A glutamate where a loop gives way to a strand marks this site, with more glutamates and a pair of lysines around it. The target is the FAD-binding FR-type domain of the electron transfer subunit of dihydroorotate dehydrogenase B (NAD(+)) from Shouchella clausii.

Target sequence: KKQGRLTIVKQTEVARDSYELVLEGELVKHMSQPGQFLHVRVDESEDLLLRRPISIANIDPEKEQVTMIYRAGGAGTKRLAAQRVGTEVDVLGPLGQGFPL

Starting antibody Fv: VH: DVQLQESGPSLVKPSQTLSLTCSVTGDSITNGRWSWIRKFPGNRLEYMGYVNAAGVTYYNPSLKSRISITRDTSKNQYYLDLNSVTTEDTATYYCANRGLRYWGQGTLVTVSA VL: DIVLTQSPATLSVTPGNSVSLSCRASQSVEKFLHWYQQKSHESPRLLIKFANQLNSGIPSRFSGSGSGTDFTLSINSVETEDFGMYFCQQRYDKLRTFGGGTKLEIK

Computed backbone of the complex, before any changes:
């Protein structure tokens, strides 16, 4: 598993409280399977240092992009949903086994 | 199918700004990152930089004081500006996606008095 | 910068024979190395992705191997259309760099 920063290049509400998030960056080269997940940390604040486990829906290794679909149901994911395109997030992953290929 | 095409002047005088346009068809420039690369006489290739879907740029450190990459998403075009050129900037300039799978045809730019 | 050193600089071969081209990196790039062909007056053509994955539409006589610092492009039974320049390119580092090329020419 690796840690690094990824850039939000798309974030769209695709259903009520559900978001499509596309992250881009060099860390993506280490991700190989949909169904693995990432821990995403929105900011560096002492009172919100949590990384949220969010599943990888799709990986584009050539674009170095990962797509995630999540529900903004908790404080951490609601803060993530409020982040604008161009913002960096701190990411730990990939974690988990993923879907069989 | 993704196609890229460079356009701009083929001759630029020293100290001027080299300005090129890349027109992209078959994909939106909001999908991924889009690059400029140049090939010098003698076959040396140099990655110059990219612009991403959010408008964020990355520049080769050797060029960062002189290079600017911008975009116009409504025209599906992105641009290279290279300031203060010298004859050493004579090269064939390519646009390409970040993954370097899709390349334009290349345009030779000669820097000469 | 990660330096990629290609050898030989020029390789002369009779069509039908097989060849191997070398690319050596100044530090490990893991498997994040691509191979390109460039013929005169054309743009580079991606042949091999991620050290050993054949790009769509590329003939199976091309193959790639290696990881870390030492990489090889192999062409089994060279055809006349294969003559031209070959470049390796690393994508391990944010600054992509290219090798100096190997010219494949008819013997």

That glutamate is the target's Glu64, initially paired with heavy-chain Arg33 and light-chain Arg91 and Arg96. Numbering runs sequentially along each chain, not by an antibody scheme. Every structure and change in binding here is computed, not measured.

## Candidate 1

What does heavy-chain A54G do in CDR-H2?

It is expected to give a stronger binder, and becomes the baseline. Alanine rests against the target's Val85, whereas glycine only grazes Gly86. Heavy-chain Asn52 loses its hydrogen bond to target Glu24, but target Glu62 gains a salt bridge from heavy-chain Arg101 and packing from light-chain Phe50 and Arg91. Removing the methyl may let the antibody settle differently.

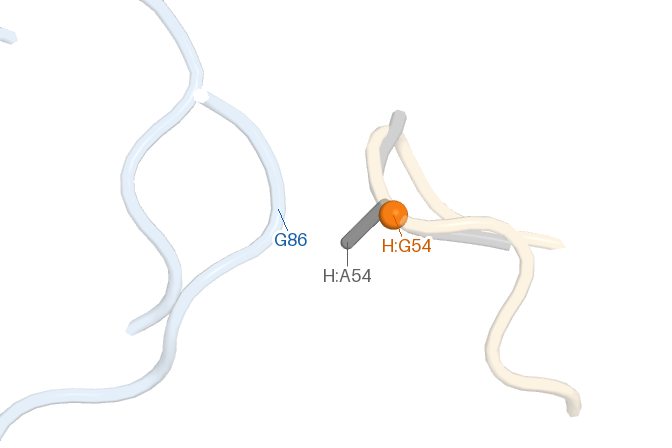
Heavy-chain A54G near target Gly86, with the old residue in gray, the new in orange and the target in blue. Throughout, dashed lines are the polar contacts of just the one model drawn; the text follows the consensus of the predictions, so the two can differ.

## Candidate 2

How does heavy-chain G32L+G99N fare, in CDR-H1 and CDR-H3?

A much weaker binder is expected. Heavy-chain Gly32 skims the target's Glu24 and Gln65, and heavy-chain Gly99 skims its Glu62. The candidate cannot be placed reliably, so crowding by either new side chain is only a guess.

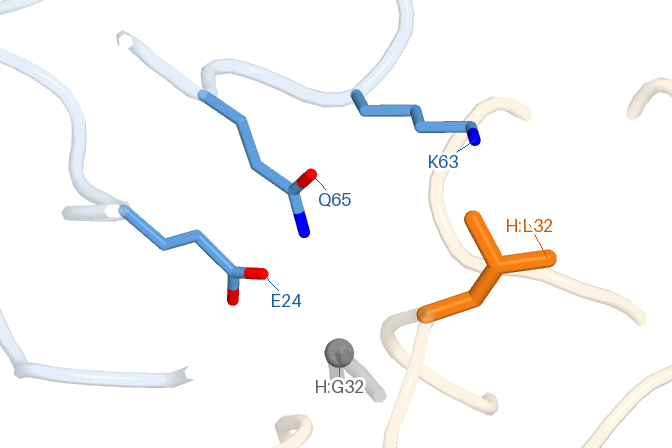
Heavy-chain G32L with target Glu24, Lys63 and Gln65.

## Candidate 3

What follows from heavy-chain R98K + light-chain D93S, in the two CDR3 loops?

This is expected to be a far weaker binder. Heavy-chain Arg98 pairs with target Glu26, while lysine turns to target Lys63 and Glu64, pairing with the latter. Light-chain Arg91 shifts from target Pro61 and Glu62 to Lys29, which also lies near the like charge of light-chain Arg96. Light-chain position 93 has no lasting contact either way, making the lysine the likelier cause.

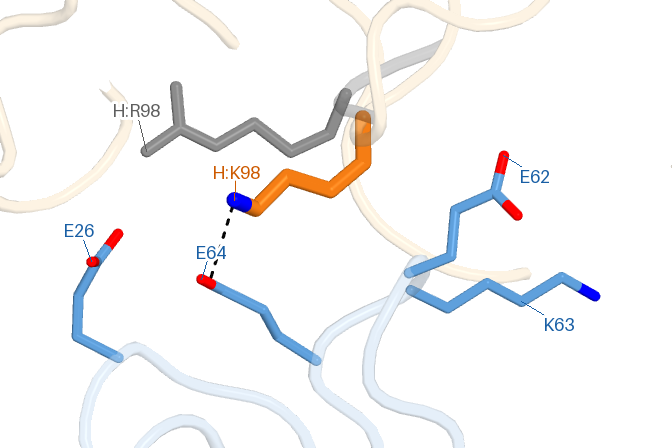
Heavy-chain R98K among target Glu26, Glu62, Lys63 and Glu64.

## Candidate 4

And heavy-chain W34S + light-chain N55E, in CDR-H1 and CDR-L2?

The pair is expected to make a stronger binder, and both swaps are kept. Neither position holds the target before or after. Heavy-chain Asn52 gains a hydrogen bond to target Thr7 and packs against Thr7 and Glu24, while heavy-chain Arg98 releases target Glu26. The effect seems indirect and cannot be assigned to one swap.

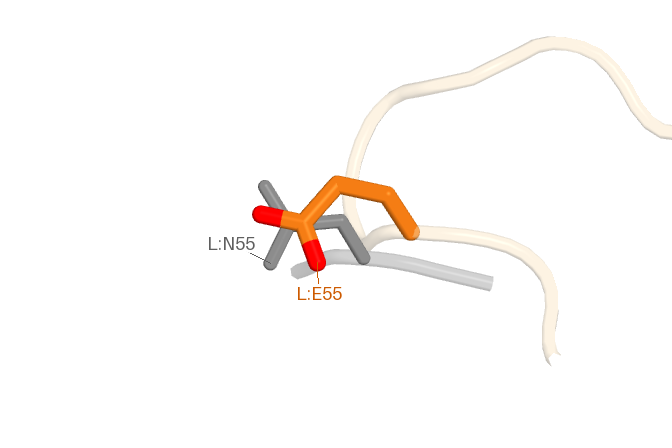
Light-chain N55E, with no target residue near enough to draw.

## Candidate 5

What happens with heavy-chain A53H + light-chain F50G, in the CDR2 loops?

The expectation is a much weaker binder. In the baseline, heavy-chain Ala53 sits against target Val9, and light-chain Phe50 covers target Pro61 and Glu62. No dependable structure emerges for the candidate. Histidine may be too bulky, and glycine removes a packing surface.

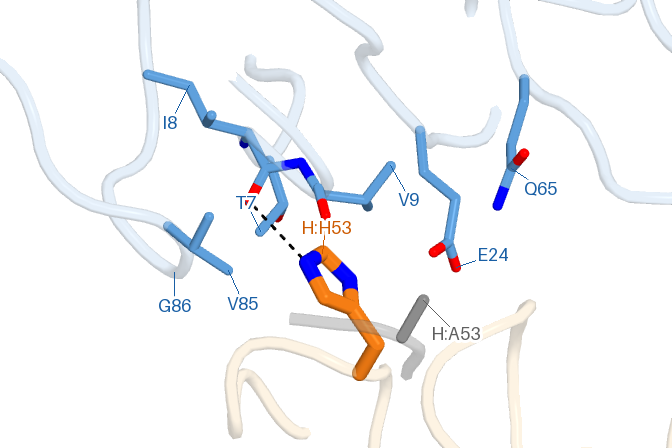
Heavy-chain A53H with target residues including Val9, Glu24 and Val85.

## Candidate 6

Where does heavy-chain G32D+G54A, in CDR-H1 and CDR-H2, lead?

To an expected tie, so the baseline stays. The aspartate lies against target Lys63, which also gains a salt bridge from heavy-chain Asp27, and the restored alanine meets target Val9 where glycine only brushes the surface. Heavy-chain Asn52 moves its hydrogen bond from target Thr7 to Glu24, and light-chain Phe50 leaves target Glu62. Gains and losses may cancel.

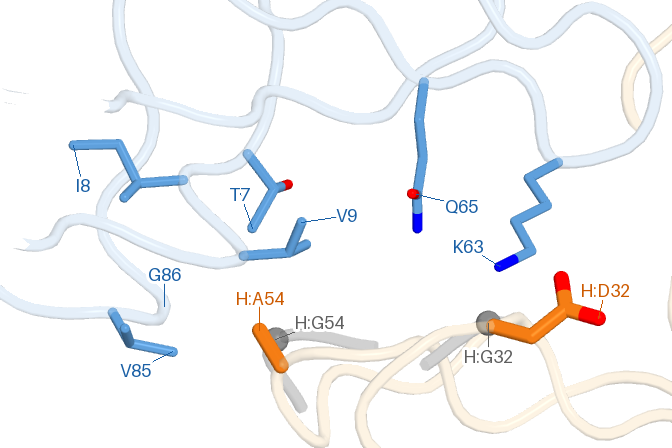
Heavy-chain G32D+G54A with target residues including Val9, Lys63 and Gln65.

## Candidate 7

What of heavy-chain R33Y+A53R, in the same two loops?

It is expected to be a far weaker binder, with no trustworthy placement on the target. Heavy-chain Arg33 forms salt bridges to target Glu24, Glu26 and Glu64, which neutral tyrosine cannot do. Arginine may also overfill the alanine's space beside target Val9.

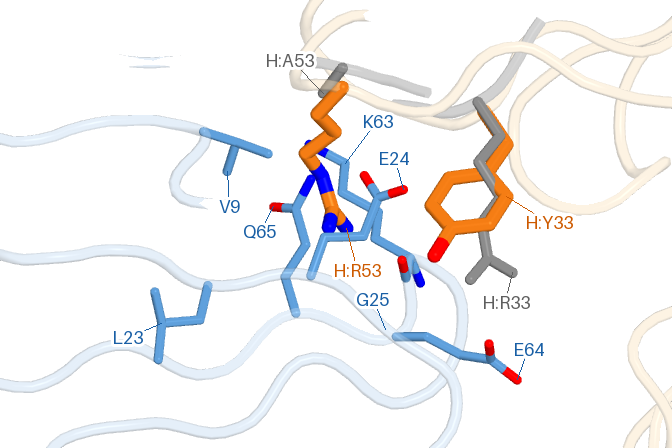
Heavy-chain R33Y+A53R overlaid on the baseline pose, near target Val9, Glu24 and Glu64.

## Candidate 8

How does light-chain F32S+D93S, in CDR-L1 and CDR-L3, compare?

A much weaker binder is expected here. Light-chain Phe32 lies against target Lys29, a contact serine loses, while light-chain position 93 grazes target Glu26 either way. The backbone hydrogen bond to Lys29 passes from light-chain Arg91 to Tyr92. A ring can cover lysine's hydrocarbon stem, so its removal is the suspect.

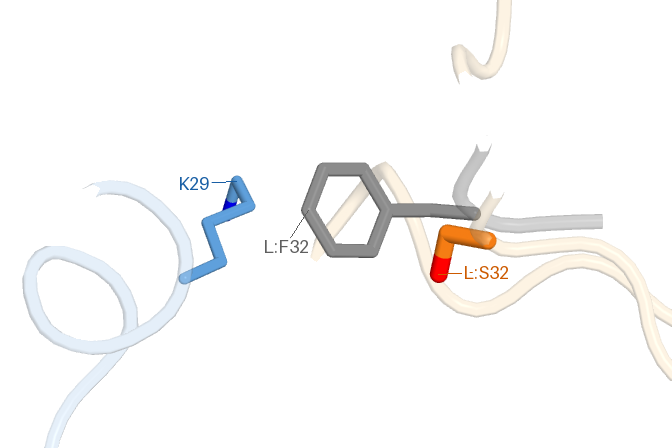
Light-chain F32S beside target Lys29.

## Candidate 9

What does light-chain D93S do alone?

It is expected to be an equally good binder and is not adopted. Serine, like aspartate, only brushes target Glu26. This points to light-chain F32S as the source of the previous predicted loss.

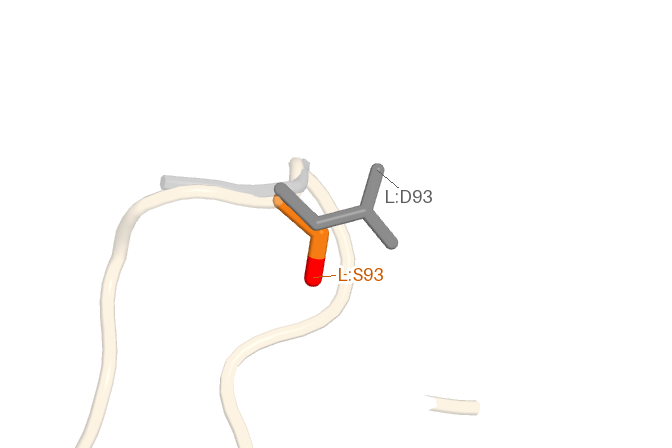
Light-chain D93S, with no target residue in drawing range.

## Candidate 10

What comes of heavy-chain R33H+A53M, in CDR-H1 and CDR-H2?

The result is expected to be a far weaker binder, and its position is too uncertain to read contacts. Histidine is shorter than arginine and mostly neutral, probably a poor partner for three target glutamates. Methionine may crowd target Val9, so the blame cannot be divided.

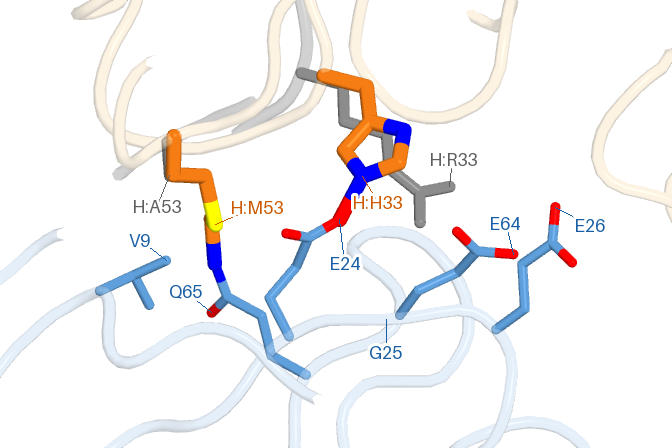
Heavy-chain R33H+A53M with target residues including Val9, Glu24, Glu26 and Glu64.

## Candidate 11

How does heavy-chain G99N, in CDR-H3, fare by itself?

Neither a stronger nor a weaker binder is expected, and glycine stays. Asparagine turns a glancing contact with target Glu62 into a hydrogen bond to its backbone, and heavy-chain Val56 meets target Thr7, without evident benefit. This implicates heavy-chain G32L in candidate 2, although the baseline has since changed.

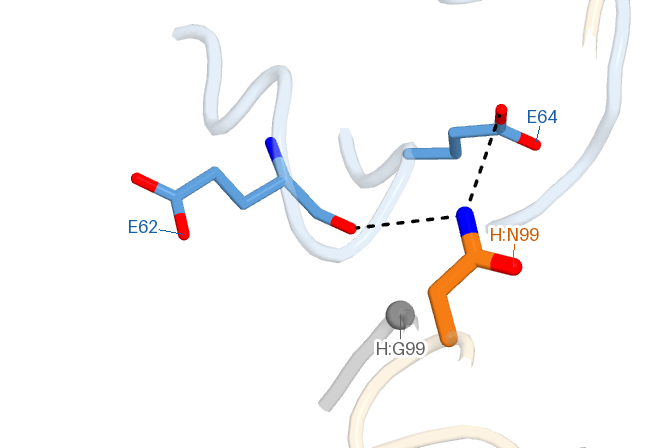
Heavy-chain G99N beside target Glu62 and Glu64.

## Candidate 12

What about heavy-chain R98A + light-chain K49I, in CDR-H3 and the framework?

This is expected to be a comparable binder, leaving the baseline in place. Isoleucine gives up the lysine's packing and salt bridge with target Glu62, which light-chain Phe50 also leaves. Alanine still touches target Lys63 but removes the arginine's like charge, a relief that may offset those losses.

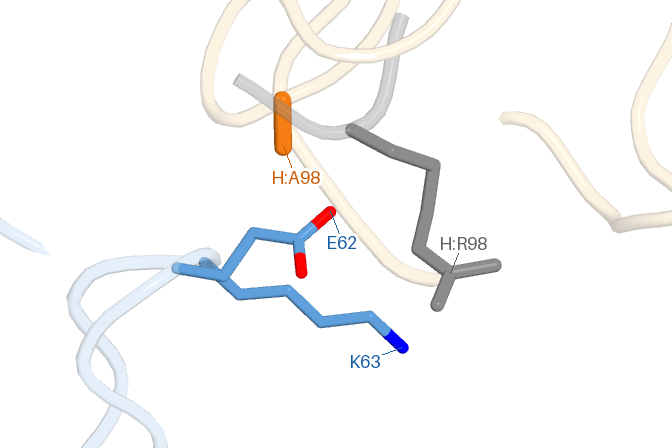
Heavy-chain R98A beside target Glu62 and Lys63.

## Candidate 13

What does light-chain F50W+Y92E do, in CDR-L2 and CDR-L3?

A stronger binder is expected, and both swaps join the baseline. Tryptophan rests on target Pro61, where phenylalanine covers Glu62 as well. Light-chain Glu92 hydrogen-bonds through its backbone to target Lys29, which tyrosine only skims, and its charge may suit that lysine. Light-chain Phe32 also reaches target His30. Target Glu62 gains a salt bridge from heavy-chain Arg98, while losing one from light-chain Lys49 and a hydrogen bond from light-chain Arg91. Neither swap can take sole credit.

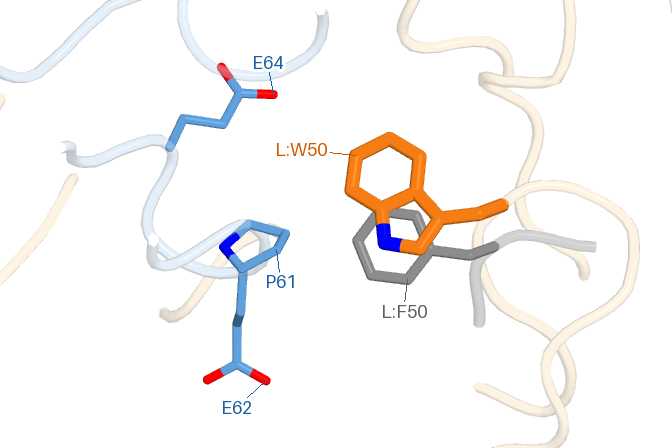
Light-chain F50W with target Pro61, Glu62 and Glu64.

## Candidate 14

And heavy-chain V56S + light-chain R91Q, in CDR-H2 and CDR-L3?

Together they are expected to make a weaker binder. Serine loses the valine's packing against target Glu88, and glutamine reduces a salt bridge with target Glu64 to a hydrogen bond. Heavy-chain Asn52 also stops packing against target Thr7. A new backbone hydrogen bond between heavy-chain Gly99 and target Glu62 apparently does not compensate.

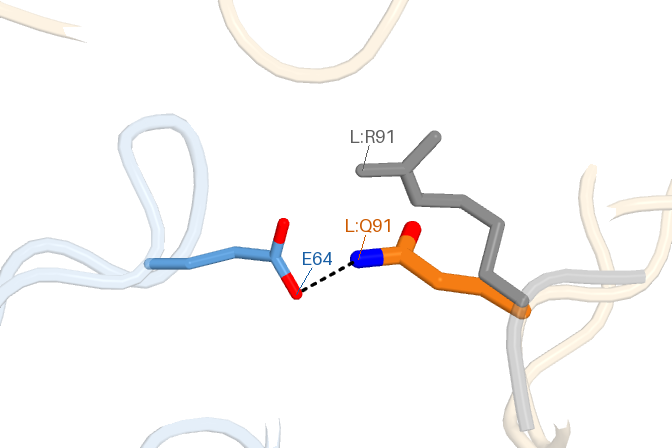
Light-chain R91Q beside target Glu64.

## Candidate 15

What does light-chain D93S do on this baseline?

Again a similar binder is expected, and aspartate stays. Both residues merely graze target Glu26. Heavy-chain Val56 leaves target Glu88, and light-chain Glu92 loses its hydrogen bond to target Lys29, suggesting that neither contact is essential.

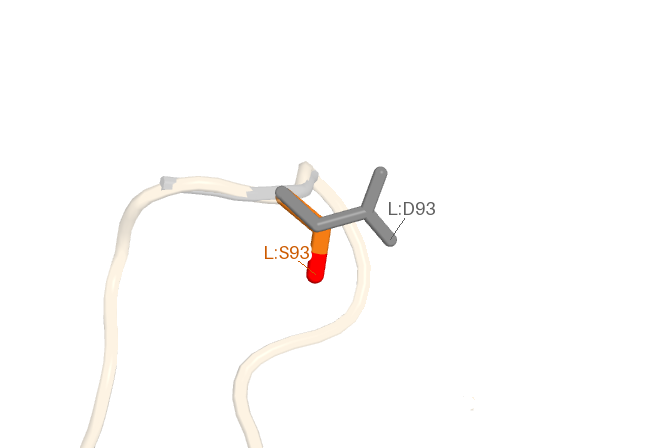
Light-chain D93S, with no target residue close enough to show.

## Candidate 16

How does heavy-chain R98Q + light-chain F32L fare, in CDR-H3 and CDR-L1?

It is expected to be a weaker binder. Glutamine hardly reaches target Glu62, losing the arginine's salt bridge there and its packing against Glu62 and Lys63. Leucine keeps the ring's contact with target Lys29 but not His30. Either loss could matter.

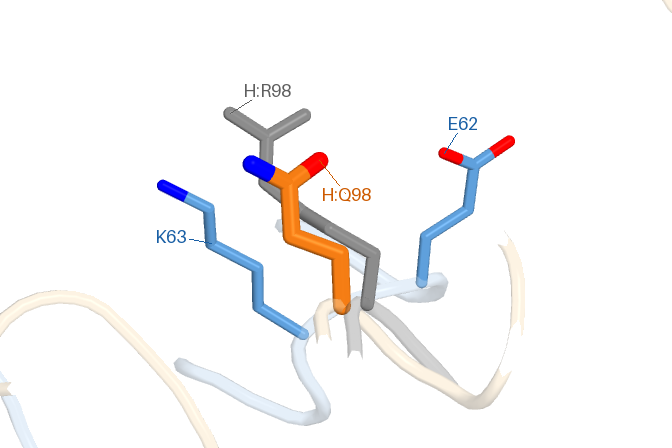
Heavy-chain R98Q beside target Glu62 and Lys63.

## What the target favors

The best design is candidate 13, expected to be a far stronger binder than the start. It carries heavy-chain W34S+A54G and light-chain F50W+N55E+Y92E.

Final sequences: VH: DVQLQESGPSLVKPSQTLSLTCSVTGDSITNGRSSWIRKFPGNRLEYMGYVNAGGVTYYNPSLKSRISITRDTSKNQYYLDLNSVTTEDTATYYCANRGLRYWGQGTLVTVSA VL: DIVLTQSPATLSVTPGNSVSLSCRASQSVEKFLHWYQQKSHESPRLLIKWANQLESGIPSRFSGSGSGTDFTLSINSVETEDFGMYFCQQREDKLRTFGGGTKLEIK

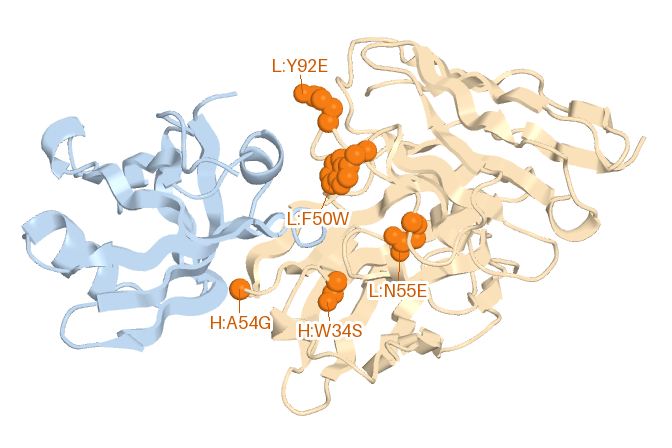
The final complex, with the target pale blue, the binder pale orange and changed side chains as orange spheres.

The predictions favor arginines facing the target's glutamates: heavy-chain Arg33 at Glu24, Glu26 and Glu64, light-chain Arg96 at Glu26 and Glu64, light-chain Arg91 at Glu64, and heavy-chain Arg98 and Arg101 at Glu62. Light-chain Arg96 and heavy-chain Arg101 are never swapped, so their case rests on contacts alone, and the value of heavy-chain Arg98 seems to depend on context.

Around these charges, they favor aromatic rings at light-chain 32, over target Lys29 and His30, and at light-chain 50, over target Pro61. Heavy-chain 53 and 54 appear best kept small, with heavy-chain Asn52 against target Thr7 and Glu24. Light-chain 93 accepts aspartate or serine.

The changes to avoid, judged mostly from paired swaps, are losing the charge at heavy-chain 33 or light-chain 91, removing either ring, and placing leucine at heavy-chain 32 or a large side chain at heavy-chain 53.